# Mutating a minibinder against 5-carboxymethyl-2-hydroxymuconate isomerase

The target was 5-carboxymethyl-2-hydroxymuconate isomerase from Pseudoalteromonas. The site was a largely helical, polar surface, spanning Glu21 to Ser36 and Asp78 to His87.

Target sequence: MPHIIIELSDNLAPQAQFIVERIQQSAVSCGLFDSSSVKTRALIYQHFVLGNHSDSFIHVQAKILSGRTERQKQDLSDCLIDCLQHHWPNEGCLSVEIIDMDKQSYRKHQK

The starting design was a helical minibinder of 64 residues that could not be docked with confidence.

Starting sequence: QQQQREHQRTREEFKNLSDAELDRRYDRAFELALAAQRRGDEATNQKYAYIQFFALREARRRRQ

Modelled complex:
């Protein structure tokens, strides 16, 4: 059920699909989800300012159903940030956050 | 039994790799898992996803 939303500065737009695929596989490798349930997409930002004056950023929001333990969430965020650091070691602004979705109100349809 | 012996051997092997060798094993496993995902080969994807996971855990153990 994870929805992973990647926010990117527009100078990374040529790499957007590449980033989406790597983050998708990183989330799957953590072992918390069926691979078919992970949904990953990117948003491109033309207008931004970063306090450390970096020229670019990658921010990952991993929205997951509530009920995971703190350790499970930390394992997921560790997998995702390590993937980012491994593939984009020269980016000065990389971040991941884990967001609980309300399990009782969440609805999906998937064939 | 065979899967658990393979997992134990992999964990032991990773403890003996240099940081550079461990990083290469992670990267290779990542690319092979991604290729398997693209073609729908779930068994191969899971095999290399396991390697990704244990390489990551060993790298974190070294940083503690």
């Amino acid at each position: 059920m994870p929805h992973i939303i990647i926010e990117l500065s527009d100078n990374l737009a040529p790499q957007a699909q590449f980033i989406v695929e790597r983050i998708q596989q990183s989330a799957v490798s953590c072992g918390l989800f069926d691979s078919s349930s992970v949904k990953t997409r990117a948003l491109i930002y033309q207008h931004f300012v970063l306090g450390n004056h970096s020229d670019s950023f990658i921010h990952v929001q991993a929205k997951i159903l509530s009920g995971r333990t703190e350790r499970q969430k930390q394992d997921l965020s560790d997998c995702l940030i390590d993937c980012l650091q491994h593939h984009w070691p020269n980016e000065g602004c990389l971040s991941v956050e884990i967001i609980d979705m309300d399990k009782q109100s969440y609805r999906k349809h998937q064939k | 039994q065979q899967q658990q012996r393979e997992h134990q051997r992999t964990r032991e092997e990773f403890k003996n790799l240099s940081d550079a060798e461990l990083d290469r094993r992670y990267d290779r496993a990542f690319e092979l898992a991604l290729a398997a995902q693209r073609r729908g080969d779930e068994a191969t994807n899971q095999k290399y996803a396991y390697i990704q996971f244990f390489a990551l855990r060993e790298a974190r153990r070294r940083r503690q």

All structures and binding outcomes here were predicted from modelled interfaces, not measured. Each mutant was compared with the parent sequence, the best design up to that point.

## The binder's second and third helices

A33F enlarged an alanine on the binder's second helix, which had no assignable contacts. Predicted binding was essentially unchanged, and the mutant was dropped. Its placement remained uncertain.

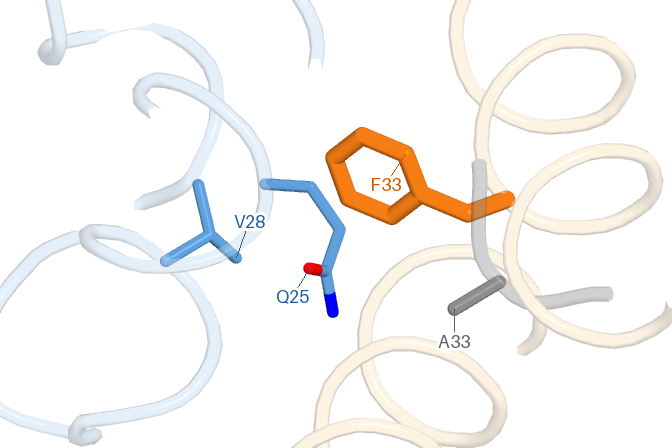
A33F near target Gln25 and Val28, with the old side chain gray, the new one orange and target residues blue. In every panel, a dashed line is a polar contact in that particular model; a bond that most other predictions lack is treated as absent in the text.

E42L replaced a third-helix glutamate, also without known partners, with leucine. The mutant performed comparably in silico and was set aside. With no reliable docking, it revealed little about this position.

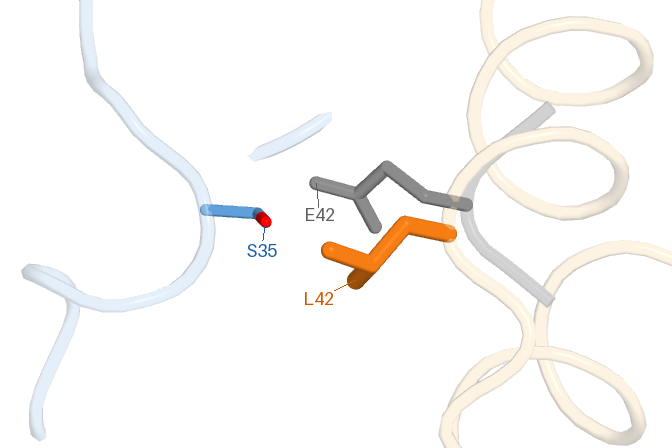
E42L near target Ser35.

N45E+Y50R put two charges on the third helix, where neither old residue had a defined contact. Predicted affinity was far higher, and this became the parent sequence. The binder now docked, with its Glu45 hydrogen-bonded to target Gln25 and Ser35, while its Arg50 had no consistent partner. A carboxylate suits such amide and hydroxyl donors, though neither mutation was tested alone.

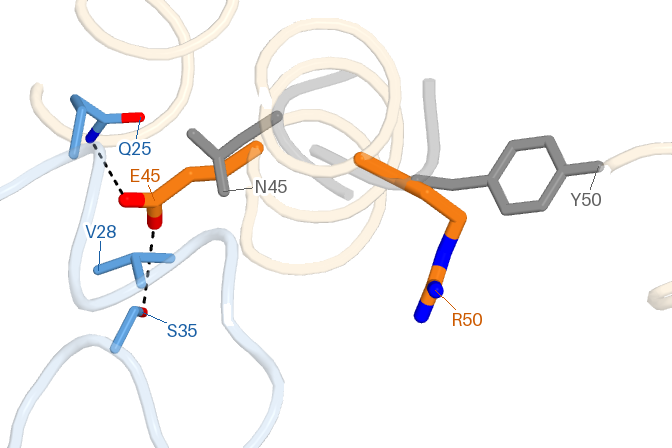
N45E+Y50R near target Gln25, Val28 and Ser35.

F53N removed a third-helix ring that rested against target Cys79. The modelled interface deteriorated, so phenylalanine stayed. The asparagine lay against target Ser29 instead, probably too short and polar to cover the cysteine.

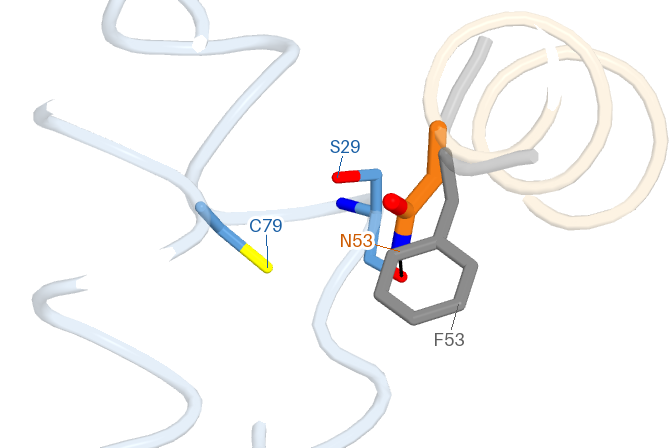
F53N with target Ser29 and Cys79.

Q37Y+E45S altered the binder's Gln37, which brushed target Gln24 and Gln25, and its Glu45, bonded to target Gln25 and Ser35. The pair was predicted to impair binding severely and was rejected. The binder no longer docked reliably. Serine may have been too short to reach the glutamate's partners, but the bulky tyrosine could also have been responsible.

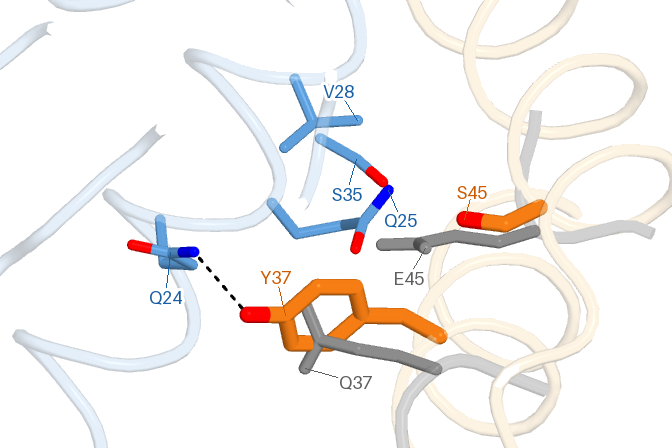
Q37Y+E45S near target Gln24, Gln25, Val28 and Ser35.

## Acidic residues near target Arg22 and Ser35

D27E lengthened a second-helix aspartate that formed a salt bridge with target Arg22. The mutant outperformed the parent sequence in silico and replaced it. Glutamate kept the bridge, while another, from binder Arg38 to target Glu21, disappeared. The contacts did not explain the gain, although glutamate's extra reach or greater helix preference may have helped.

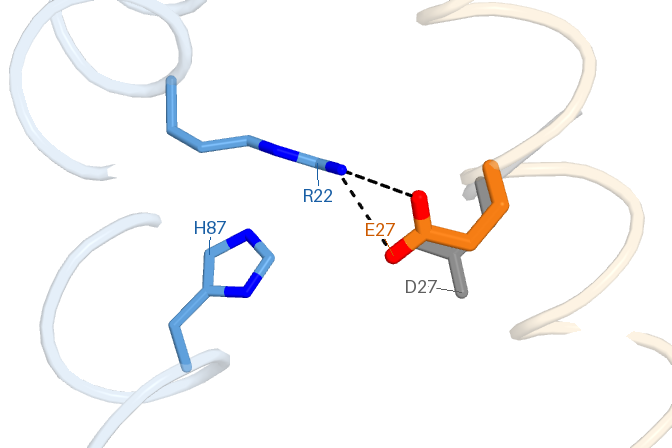
D27E with target Arg22 and His87.

E42Q neutralized a binder glutamate lying close to the like charge of target Asp34. Predicted affinity was lower, and glutamate was retained. The glutamine only skimmed target Asp34, Ser35 and Ser36. In later models the glutamate hydrogen-bonded to Ser36, an interaction that may have outweighed the repulsion.

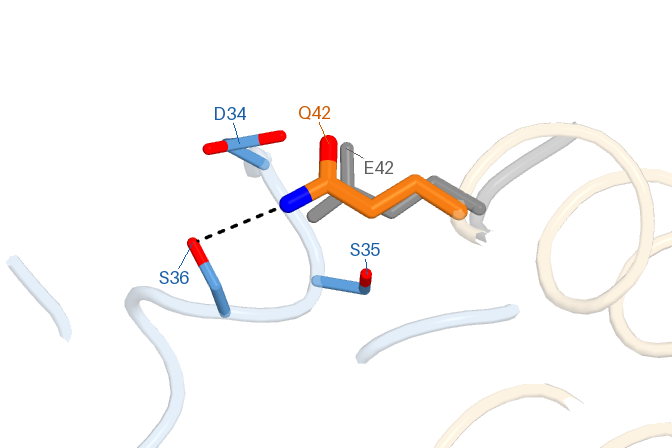
E42Q with target Asp34, Ser35 and Ser36.

E45Q turned the binder carboxylate linking target Gln25 and Ser35 into an amide. This mutant underperformed in silico and was discarded. Only the bond to Ser35 survived. Binder Gln37 picked up a hydrogen bond to target Gln25, but binder Gln52 lost its own, and binder Asp23 lost one to target His86. Two charged acceptor oxygens seemed better suited to holding both partners.

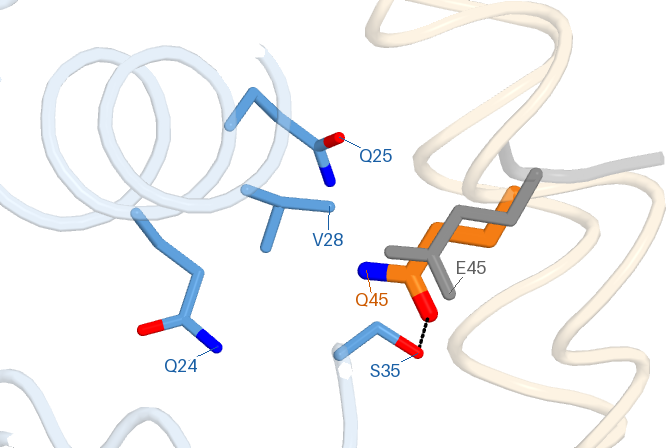
E45Q near target Gln24, Gln25, Val28 and Ser35.

## Around target His86 and His87

Y26R replaced a second-helix tyrosine that lay against both target histidines and hydrogen-bonded to His87. The modelled interface deteriorated sharply, and tyrosine stayed. No dependable docking remained. A flexible cation probably could not reproduce the ring's packing and the hydroxyl's bond, and target Arg22 may have repelled it.

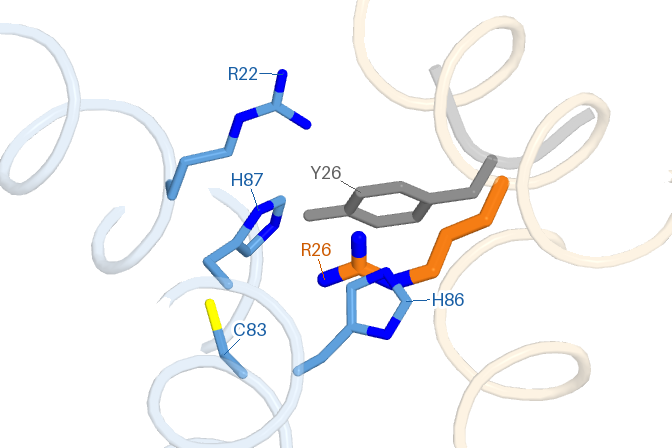
Y26R near target Arg22, Cys83, His86 and His87.

A59E extended a third-helix alanine that only grazed target His86. It was predicted to improve binding and joined the parent sequence. The glutamate both packed against His86 and hydrogen-bonded to it, while binder Leu56 and Arg60 gained packing on target Asp82 and Asp78, respectively. Reaching the histidine may have seated this end of the helix more closely.

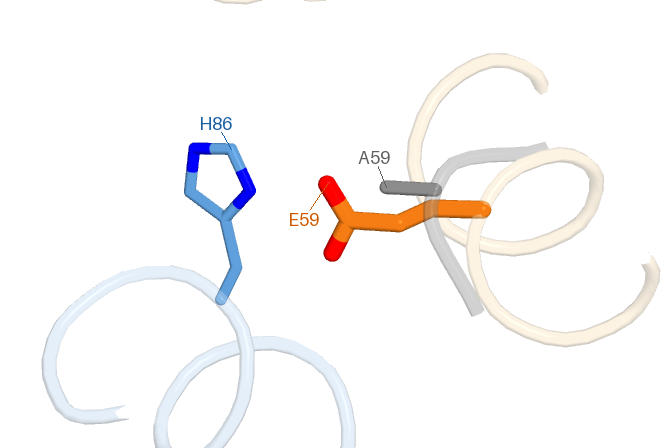
A59E with target His86.

D23P put proline in place of a second-helix aspartate that hydrogen-bonded to target His86. Predicted affinity fell, so the mutation was not kept. Proline made only slight contact with the histidine. Binder Glu27 switched from target Arg22 to His86, and binder Glu42 and Ala49 lost their contacts with target Ser36 and Val28. New contacts from binder Gln37 to target Ser35 and binder Arg63 to target Gln85 apparently did not compensate.

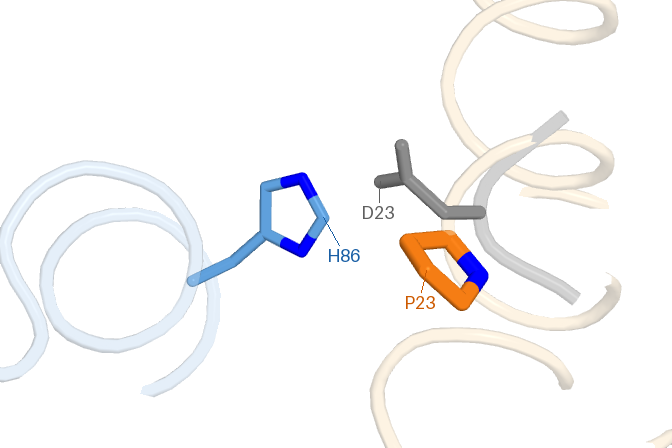
D23P with target His86.

## Along target Glu21 to Gln25

L34Y+I51V changed a second-helix leucine at the edge of target Glu21 and a third-helix isoleucine with no persistent target contact. The mutant underperformed in silico and was dropped. Tyrosine packed on Glu21 and hydrogen-bonded to it, while valine still had no partner. Binder Gln37 traded target Gln24 for Ser35, and binder Glu42 lost target Ser36. The ring may have shifted the binder, or valine may have weakened its helix.

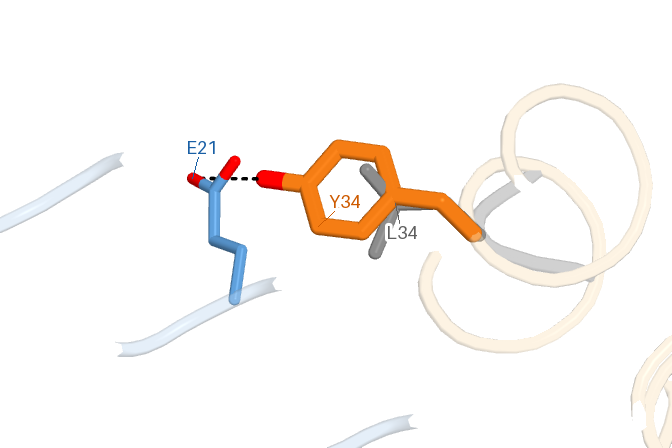
The L34Y mutation of this pair, with target Glu21.

A33N enlarged a binder alanine that lightly touched target Gln25. Predicted affinity was far lower, and alanine remained. Asparagine packed against Gln25 and hydrogen-bonded to it, but three bonds vanished: binder Gln37 to target Gln24, binder Glu42 to target Ser36, and binder Glu45 to target Gln25. The new contact probably disturbed a more valuable network. The earlier phenylalanine here had been tested before any such network was evident.

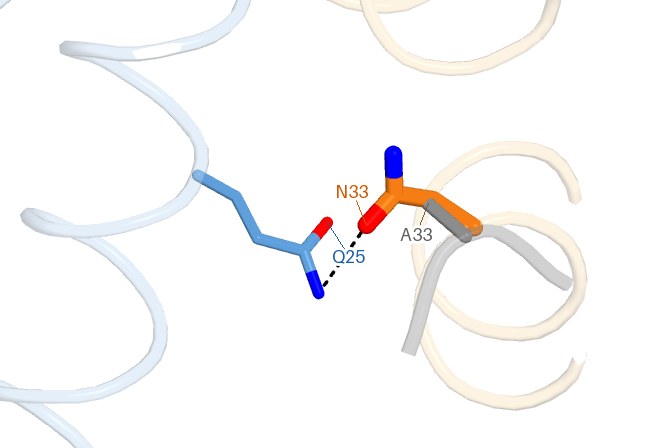
A33N with target Gln25.

E31Q removed the charge from a second-helix glutamate with no lasting target contact. The modelled interface was about as good as before, and the parent sequence stood. Glutamine only brushed target Arg22, suggesting a peripheral position.

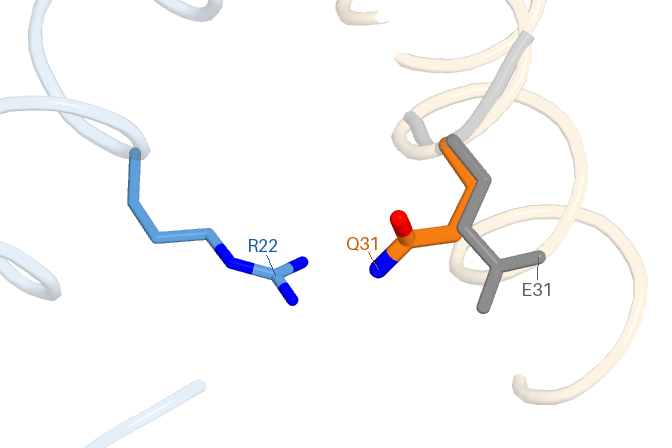
E31Q with target Arg22.

Q37K put lysine in place of the binder glutamine that hydrogen-bonded to target Gln24. Predicted affinity hardly moved, and the mutation was not adopted. Lysine made only glancing contact with target Gln24 and Ser35, so the original bond appeared dispensable.

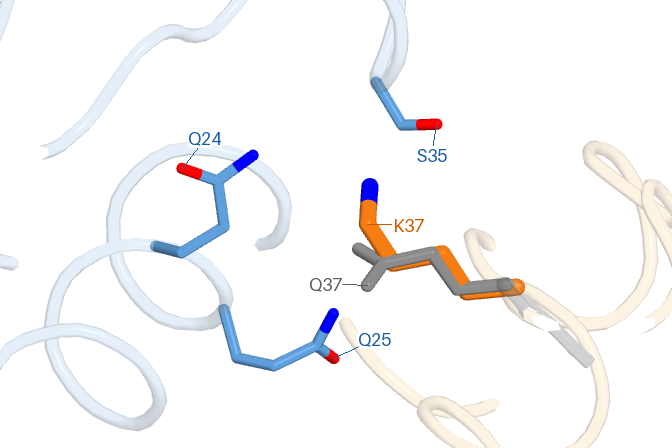
Q37K near target Gln24, Gln25 and Ser35.

Q37R replaced that same Gln24-bonded glutamine with arginine. The mutant matched the parent sequence in silico without displacing it. Arginine merely skirted target Gln24. Long, flexible polar side chains seemed interchangeable here, perhaps because they could turn toward solvent.

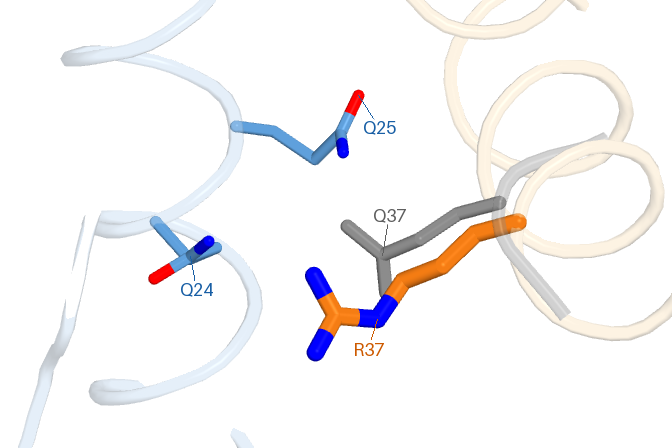
Q37R near target Gln24 and Gln25.

## The interface as a whole

The best design carried D27E+N45E+Y50R+A59E. It far outperformed the starting design in silico, and its interface was predicted with confidence.

Final sequence: QQQQREHQRTREEFKNLSDAELDRRYERAFELALAAQRRGDEATEQKYARIQFFALREERRRRQ

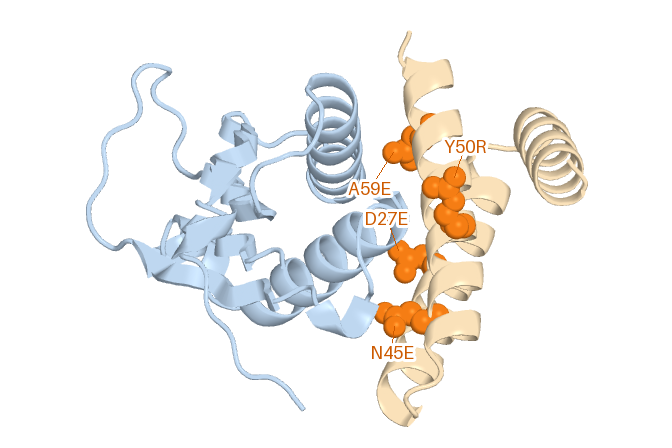
The final complex, with the target pale blue, the binder pale orange and side chains that differ from the start as orange spheres.

Around target Gln25, Ser35 and Ser36, the predictions favored glutamates at binder positions 42 and 45, with a small alanine at 33. Around the target histidines, they favored binder Tyr26 for aromatic packing, and Asp23 and Glu59 for hydrogen bonds to His86. They also preferred binder Glu27 opposite target Arg22, and the nonpolar ring of binder Phe53 over target Cys79.

Other contacts in the final model were never tested individually. Binder Phe30 packed on target Glu21, Arg22 and Gln25, binder Ala49 on target Val28 and Ser29, and binder Leu56 on target Asp82, Cys83 and His86. Binder Arg50 hydrogen-bonded to the backbone of target Ser29, and binder Gln52 to target Gln25. Binder Arg60 formed salt bridges with target Asp78 and Asp82, while binder Arg63 engaged target Asp82 and Gln85.

Binder positions 31 and 37 tolerated the polar substitutions tried singly. The predictions disfavored neutralizing binder Glu42 or Glu45, removing the rings at 26 or 53, placing proline at 23, and crowding target Gln25 with a new hydrogen bond at the expense of existing ones.